Interviewer: The binder covers a surface of a Trm112 family protein from the PVC group, made of a helix near the N-terminus, the loop after it, and a later stretch that is mostly loop. Greasy side chains lie there among acidic ones.

The target is MIDKELLDLLCCPETGSPLVEADGALLARLNEAIAAGRVKNRAGDTVAAALAGGLVAGGANLLYPIIEDLPVMLIDEAIPLAPIGKQPDRPGGCDSSETAIRGQQSAVGGGGE

The starting minibinder, 63 residues long, is MSKRKRRIYEILKEYLKDFVKNPKYFSEERIIKIFELLAKKFGLEEQIEEFKEMIKKAYKEAN

The predicted pose of the binder on its target:
């Protein structure tokens, strides 16, 4: 977990917003989208690896990933969160693209691998 | 230095591109404190003075 002293010193480098650690529900949704290839960072690169943690800048609606226990406090690597909650598309039918290998399967009935 | 320490060192250098652009939120002293904590956490204590020099230079150039 992140050191509280460090967390108190950090803020969003773009907006100055305070940071909080991402909770497990947010990480689960984000990692599901990452496995599906739907997540891009601010630089436009597709995020390919599941995140073990992140720091959320709530006012900016961004997540800064934590990689190897280091918060990556780089604006270009930040992940916009706005699209993560708007997925009315499929209630968990799996499938269109596919075959992401992951430890957490979609929580809705159609569990593929 | 190990591969992990080297990666962390490089990422910390990249922080300066963004941190110094917001001096209202990231004073030079605050950036130094952040780098000291991270250097101690990741075993980069020998690089702290190098980080301080980089921070001073980048902050001066941006502000």
């Amino acid at each position: 977990m992140i050191d509280k002293e460090l967390l108190d010193l950090l803020c969003c480098p773009e907006t100055g917003s305070p940071l909080v650690e991402a909770d497990g529900a947010l990480l689960a949704r984000l990692n599901e989208a990452i496995a599906a290839g739907r997540v891009k960072n601010r630089a436009g690169d597709t995020v390919a690896a599941a995140l073990a943690g992140g720091l959320v800048a709530g006012g900016a609606n961004l997540l800064y990933p934590i990689i190897e226990d280091l918060p990556v406090m780089l604006i270009d690597e930040a992940i916009p969160l706005a699209p993560i909650g708007k997925q009315p598309d499929r209630p968990g039918g799996c499938d269109s693209s596919e075959t992401a290998i992951r430890g957490q399967q979609s929580a809705v009935g159609g569990g593929g691998e | 230095m190990s591969k992990r320490k080297r990666r962390i060192y490089e990422i910390l250098k990249e922080y300066l591109k963004d941190f110094v652009k917001n001096p209202k939120y990231f004073s030079e002293e605050r950036i130094i404190k952040i780098f000291e904590l991270l250097a101690k956490k990741f075993g980069l204590e020998e690089q702290i003075e190098e980080f301080k020099e980089m921070i001073k230079k980048a902050y001066k150039e941006a502000n």

How do they meet?

Designer: Binder helix 1 follows the target from Glu68 to Ile75, the next binder loop covers target Cys11 to Gly16, and helix 2 lies against target Glu5 to Leu10. All structures and binding changes here are computed, not measured in a lab.

Interviewer: Is the binder mutation Ile8Val an improvement or a regression?

Designer: Neither; it is predicted to perform on par, so the start remains the incumbent. Valine still reaches target Leu70 from helix 1, suggesting that isoleucine's extra carbon adds little.

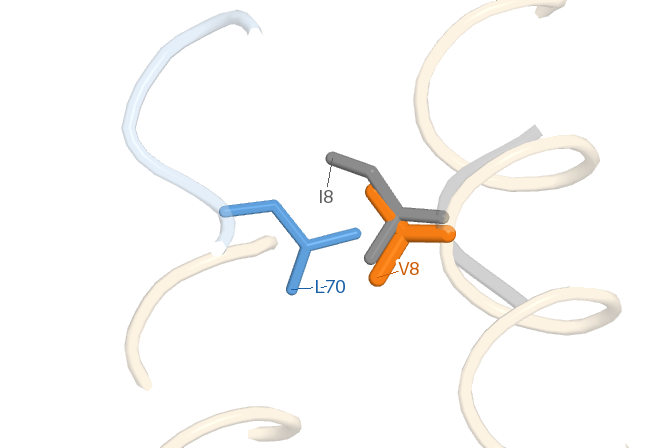
Ile8Val beside target Leu70, with the old side chain gray, the new one orange and target residues blue. Dashes in these pictures mark polar contacts in a single prediction; the discussion ignores those that don't recur across predictions.

Interviewer: Does binding rise after Arg7Tyr and Tyr25Phe?

Designer: No, predicted binding stays flat, and the incumbent stands. Position 7 trades a salt bridge with target Glu68 for contact with Ile67 and Glu68. In the loop, Phe25 still touches target Thr15 and Gly16 but loses Cys11 and the hydrogen bond to Thr15's backbone. These changes may be minor or may cancel.

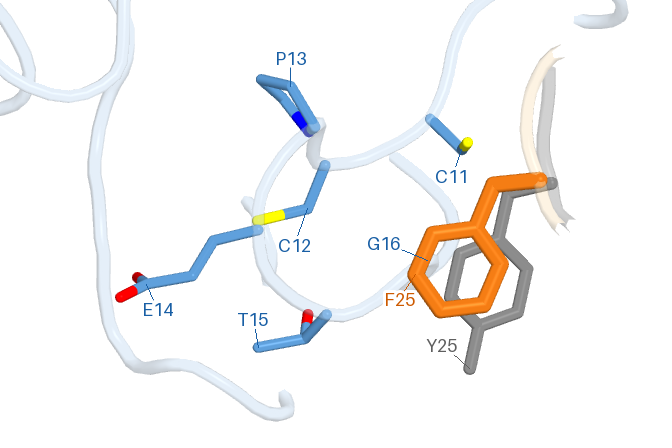
Tyr25Phe with target Cys11 through Gly16.

Interviewer: How does a candidate with Asp18Val, Phe26Leu and Leu38Asn fare?

Designer: It fares worse in the prediction. Val18 adds contacts but cannot keep aspartate's hydrogen bond to the target's Ile75 backbone. Leu26 loses target Pro13, and polar Asn38 loses target Leu6. Any of these could be responsible.

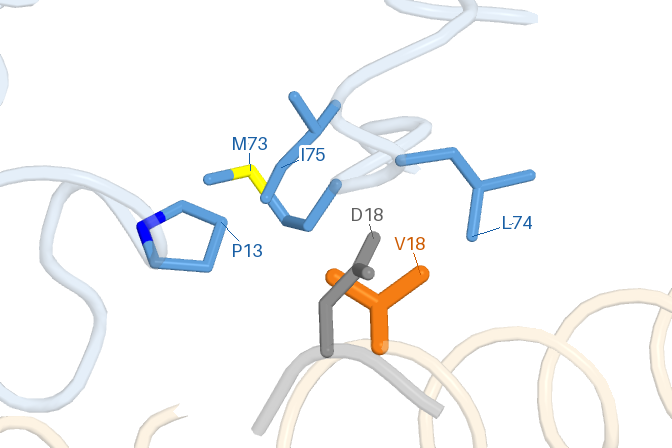
Asp18Val with target Pro13, Met73, Leu74 and Ile75.

Interviewer: Are Ile11Arg and Lys24Gln a step forward or back?

Designer: A predicted step forward, and this becomes the incumbent. Position 11 in helix 1 exchanges a greasy contact with target Leu70 for a salt bridge to Glu77. Position 24 stays off the target with either side chain, so the charge pairing is the likelier cause, though it is not isolated.

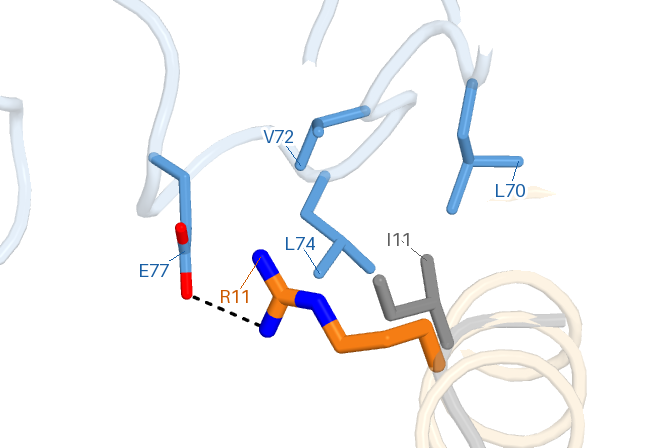
Ile11Arg with target Leu70, Val72, Leu74 and Glu77.

Interviewer: Do Arg4Met, Tyr15Met and Gln47Phe raise binding?

Designer: Yes, predicted binding rises, and all three carry forward. Met4 gives up a salt bridge and only grazes target Glu68. Met15 loses tyrosine's hold on target Pro71 and Val72, keeps Met73 and Leu74, and gains Leu70. Position 47, in helix 3, makes no lasting contact. Flexible methionine may suit that greasy strip, but the credit cannot be divided.

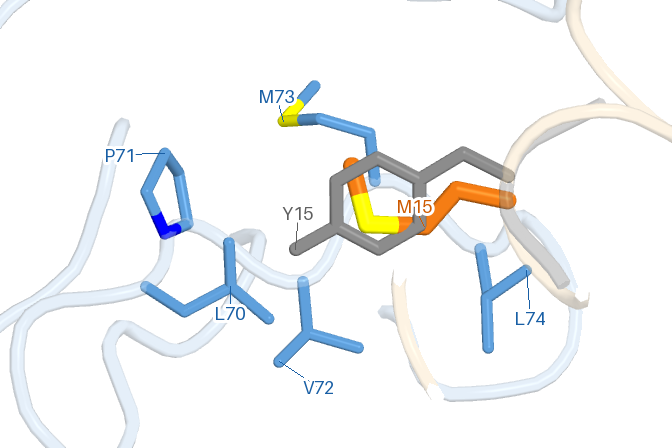
Tyr15Met, with the old binder laid onto the new pose, beside target Leu70 through Leu74.

Interviewer: How do Ile34Phe and Leu37Glu do against the incumbent?

Designer: Far worse, by prediction. In helix 2, Phe34 extends its reach from target Leu9 and Leu10 to Leu6 and Pro71, while Glu37 puts a negative charge beside target Glu5. Repulsion, crowding by the ring, or both could explain it.

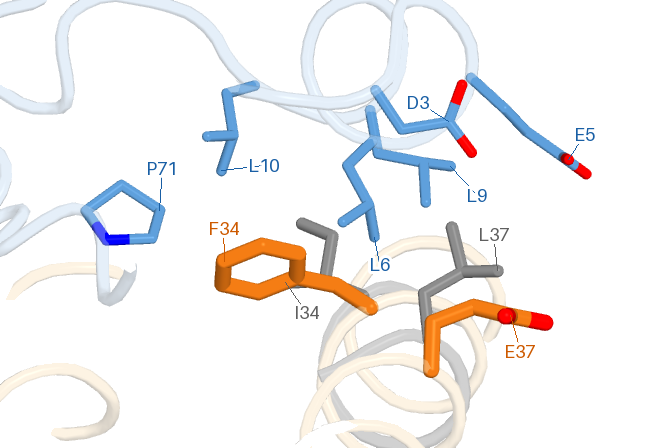
Ile34Phe and Leu37Glu near target Glu5, Leu6, Leu9, Leu10 and Pro71.

Interviewer: Do Phe26Leu, Ile34Met and Leu37Met amount to an improvement or a regression?

Designer: A large predicted regression. Leu26 again loses target Pro13, and Met34 loses target Leu9, which Met37 picks up. All three remain hydrophobic, so shape probably matters as well as greasiness.

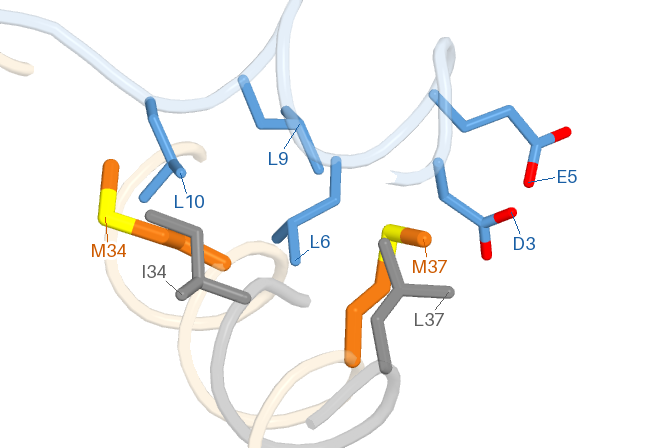
Leu37Met and Ile34Met near target Glu5, Leu6, Leu9 and Leu10.

Interviewer: Does binding go up with Arg11Ile, Phe26Tyr and Lys57Glu?

Designer: No, it is predicted to fall sharply. Ile11 touches target Leu70 and Val72 but forfeits the Glu77 salt bridge. Tyr26 keeps the ring's contacts and adds a hydrogen bond to the target's Cys11 backbone. Position 57 is off the interface. The lost bridge is a plausible cause, though unproven.

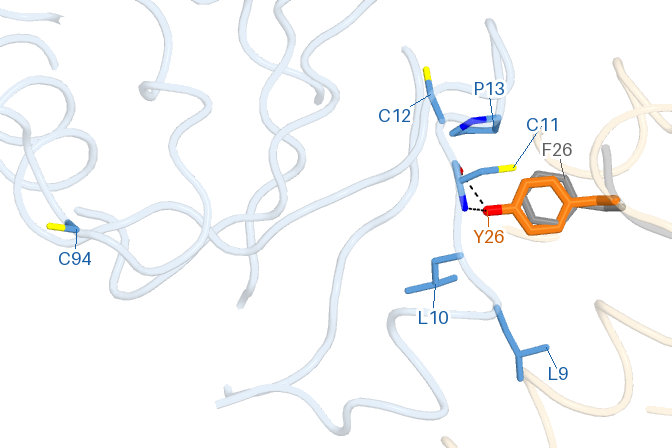
Phe26Tyr with target Leu9 through Pro13 and Cys94.

Interviewer: How does the pairing of Ile8Leu and Leu37Asn fare?

Designer: Far worse in the model. Leu8 only brushes target Leu70, and binder Met15 and Leu38 also lose that residue. Asn37 lets go of target Glu5 and sets a polar group against Leu6. Both greasy patches seem less well covered.

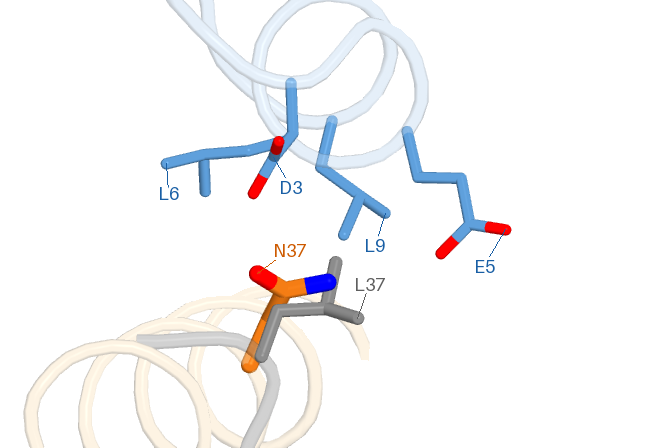
Leu37Asn with target Asp3, Glu5, Leu6 and Leu9.

Interviewer: Are Arg11Gln, Tyr25His and Arg30Asn a gain or a loss?

Designer: A predicted loss. Neutral Gln11 cannot form the salt bridge to target Glu77. His25 loses target Pro13 and moves its backbone hydrogen bond from Thr15 to Gly16. Shorter Asn30 lacks arginine's hydrogen bonds to the target backbone at Asp8 and Leu9. Each could contribute.

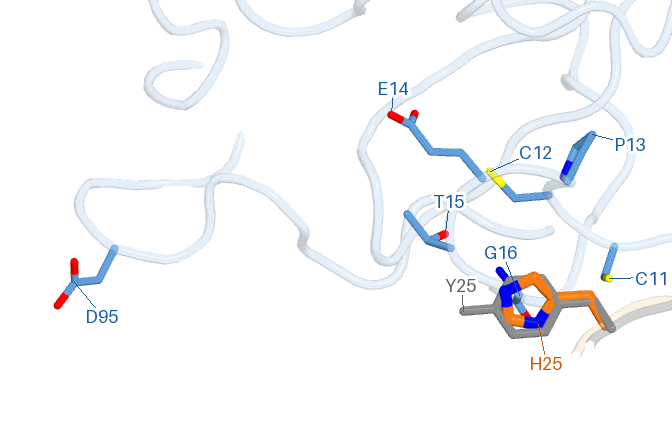
Tyr25His with target Cys11 through Gly16 and Asp95.

Interviewer: Does binding rise with Arg11His and Phe19Leu?

Designer: No, predicted binding drops steeply. Histidine, shorter and mostly uncharged, keeps target Leu70 but not the Glu77 bridge. Position 19 shifts from target Met73 to Pro13. Every replacement of Arg11 so far loses that bridge and does worse, though always alongside other mutations.

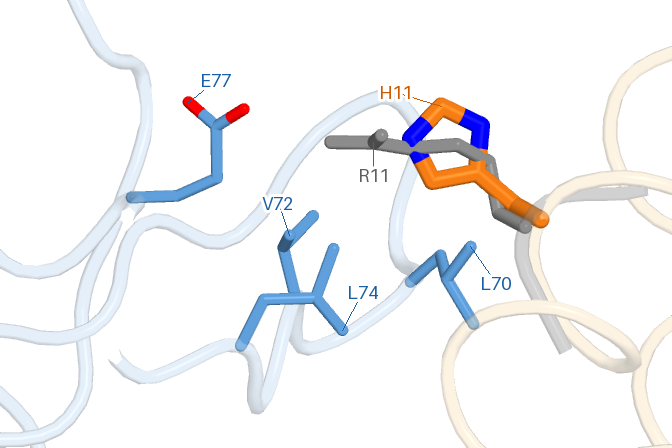
Arg11His with target Leu70, Val72, Leu74 and Glu77.

Interviewer: How do Phe26Met, Leu38Val and Lys41Gly compare with the incumbent?

Designer: They are expected to fare far worse. Met26 swaps target Pro13 for Leu10, while Val38 retains target Leu6 and Leu70. Gly41 loses lysine's hydrogen bond to the target's Asp69 backbone, and glycine may also loosen helix 2.

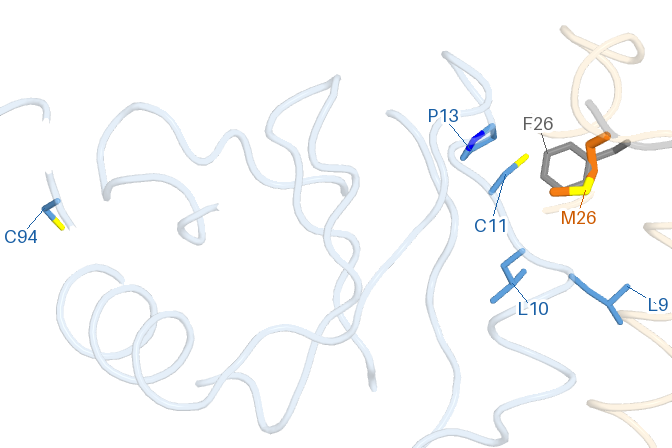
Phe26Met with target Leu9, Leu10, Cys11, Pro13 and Cys94.

Interviewer: Is Phe26Tyr alone an improvement or a regression?

Designer: A predicted improvement, and the new incumbent. The ring still rests against target Cys11 and Pro13, and the added hydrogen bond to Cys11's backbone probably supplies the gain. That suggests the earlier candidate containing it suffered from Arg11Ile, Lys57Glu or both.

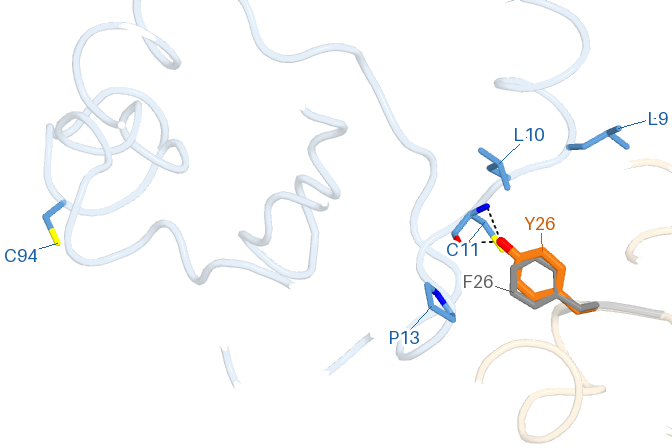
Phe26Tyr with target Leu9, Leu10, Cys11, Pro13 and Cys94.

Interviewer: Do Glu14Arg, Lys21Glu and Pro23Ser lift binding?

Designer: No, the prediction falls a long way. Arg14 turns a like-charge encounter with target Glu77 into a salt bridge and touches Leu74, but binder Arg11 loses its own bridge. Ser23 hydrogen-bonds to the target's Pro13 backbone while binder Asn22 stops doing so. Position 21 stays clear of the target. The new bonds may merely displace old ones.

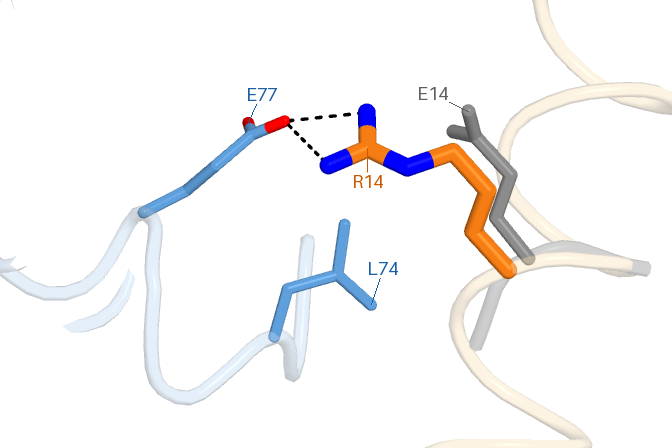
Glu14Arg with target Leu74 and Glu77.

Interviewer: How does Glu14Arg fare with Tyr9Leu and Lys57Glu?

Designer: Far worse, as modelled. Arg14 again pairs with target Glu77, this time with Arg11's bridge intact, so displacement cannot be the whole story. Positions 9 and 57 do not engage the target, and the contacts leave the drop unexplained.

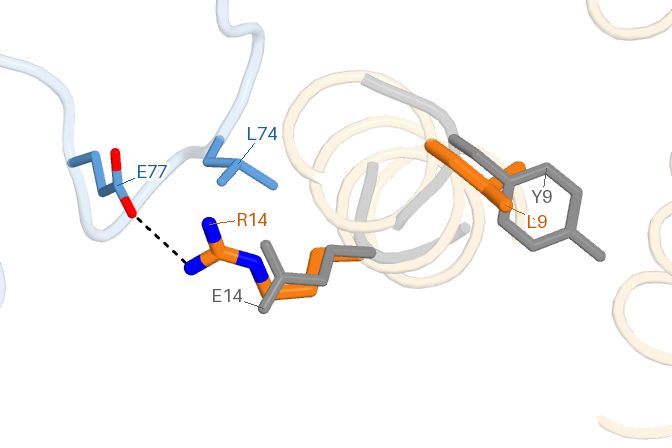
Glu14Arg and Tyr9Leu, with target Leu74 and Glu77.

Interviewer: Is Glu14Arg with just Pro23Ser a step forward or back?

Designer: A long step back in predicted binding. Arg14 bridges to target Glu77, while Ser23 makes no lasting contact. Binder Ile8, Asp18 and Tyr25 slip off target Leu70, Ile75 and Cys11 respectively. Removing proline might relax the loop, but either mutation could be responsible.

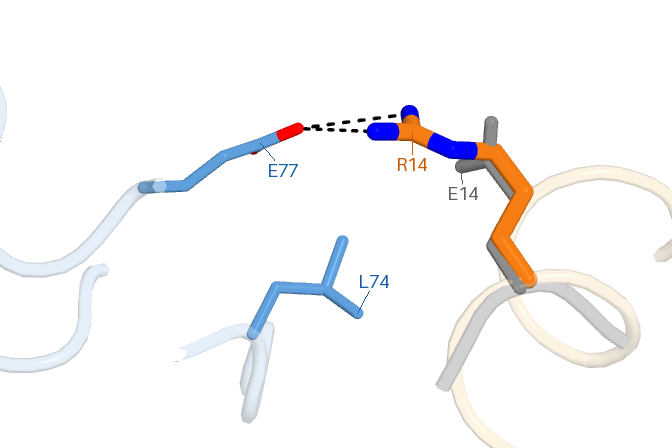
Glu14Arg beside target Leu74 and Glu77.

Interviewer: Does binding increase after Glu14Arg and Leu37Met?

Designer: No, it is predicted to fall heavily. Arg14 touches target Leu74 without forming a bridge, and Met37 keeps leucine's partners, target Glu5 and Leu6. The contacts explain little. Arg14 recurs in poor candidates, though never on its own.

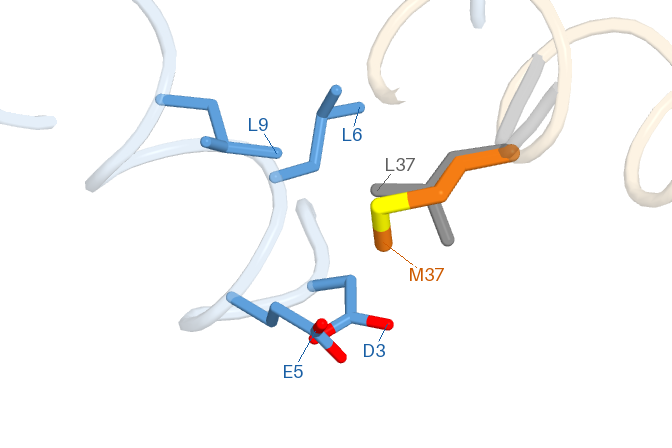
Leu37Met with target Asp3, Glu5, Leu6 and Leu9.

Interviewer: How does a candidate with Ile8His and Asp18Trp do?

Designer: Far worse, according to the prediction. His8 keeps target Leu70 and hydrogen-bonds to Glu68's backbone. Trp18 spreads over target Leu74 to Asp76 but loses the hydrogen bond to Ile75. Binder Arg11 switches from target Glu77 to Glu68, so the bulkier side chains may be unsettling helix 1.

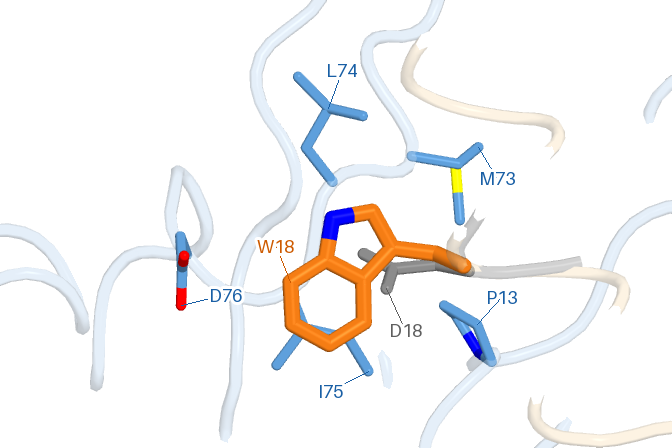
Asp18Trp with target Pro13 and Met73 through Asp76.

Interviewer: Is Leu37Met by itself an improvement or a regression?

Designer: A large predicted regression. Methionine still touches target Glu5 and Leu6, but binder Leu38 loses Leu6, and Tyr25 loses target Cys11 and Pro13. Branched leucine may seat helix 2 better. This mutation could therefore account for the drops in the other candidates carrying it.

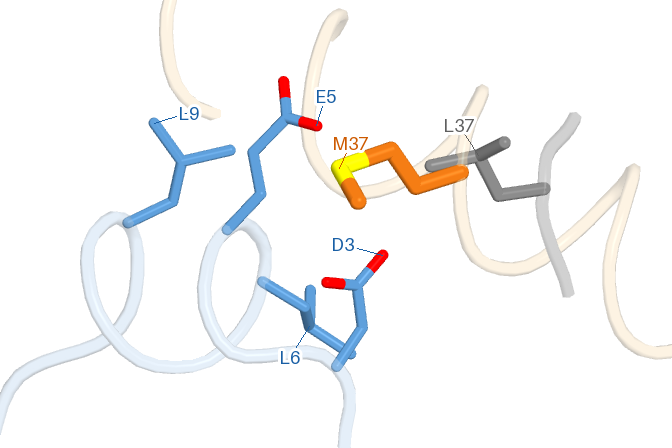
Leu37Met beside target Asp3, Glu5, Leu6 and Leu9.

Interviewer: Which design comes out best overall?

Designer: The one carrying Arg4Met, Ile11Arg, Tyr15Met, Lys24Gln, Phe26Tyr and Gln47Phe. It is predicted to bind far better than the start, with a confidently modelled interface.

Its sequence is MSKMKRRIYERLKEMLKDFVKNPQYYSEERIIKIFELLAKKFGLEEFIEEFKEMIKKAYKEAN

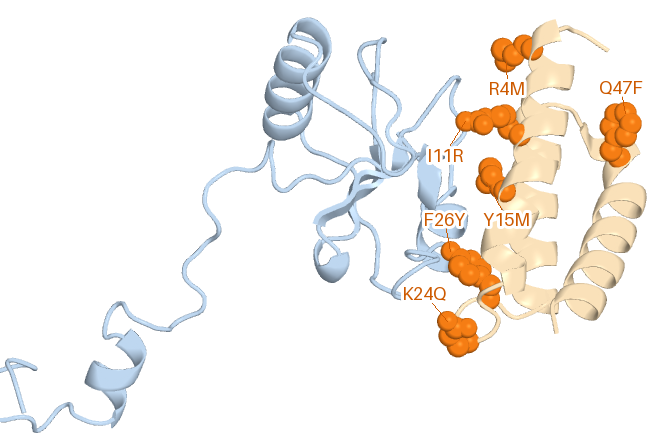
The whole final complex, target pale blue and binder pale orange, with side chains that differ from the start as orange spheres.

Interviewer: What does this target want from a binder?

Designer: On helix 1, the predictions favor arginine at 11, reaching target Glu77, and hydrophobic side chains over target Leu70 to Leu74: isoleucine or valine at 8, methionine at 15 and phenylalanine at 19. On helix 2, they favor branched, greasy Ile34, Leu37 and Leu38 against the target's leucines. Around these sit hydrogen bonds to the target backbone from binder Asp18, Asn22, Tyr25, Tyr26, Arg30 and Lys41. Tyrosine at 26 and leucine at 37 have the firmest support, since single mutations test them.

The predictions disfavor methionine at 37 and, less certainly because mutations come together, polar residues there, losing the ring at 26, replacing Arg11, and added bulk at 18 or 34. Arginine at 14 also looks worth avoiding, even though it can form an attractive salt bridge.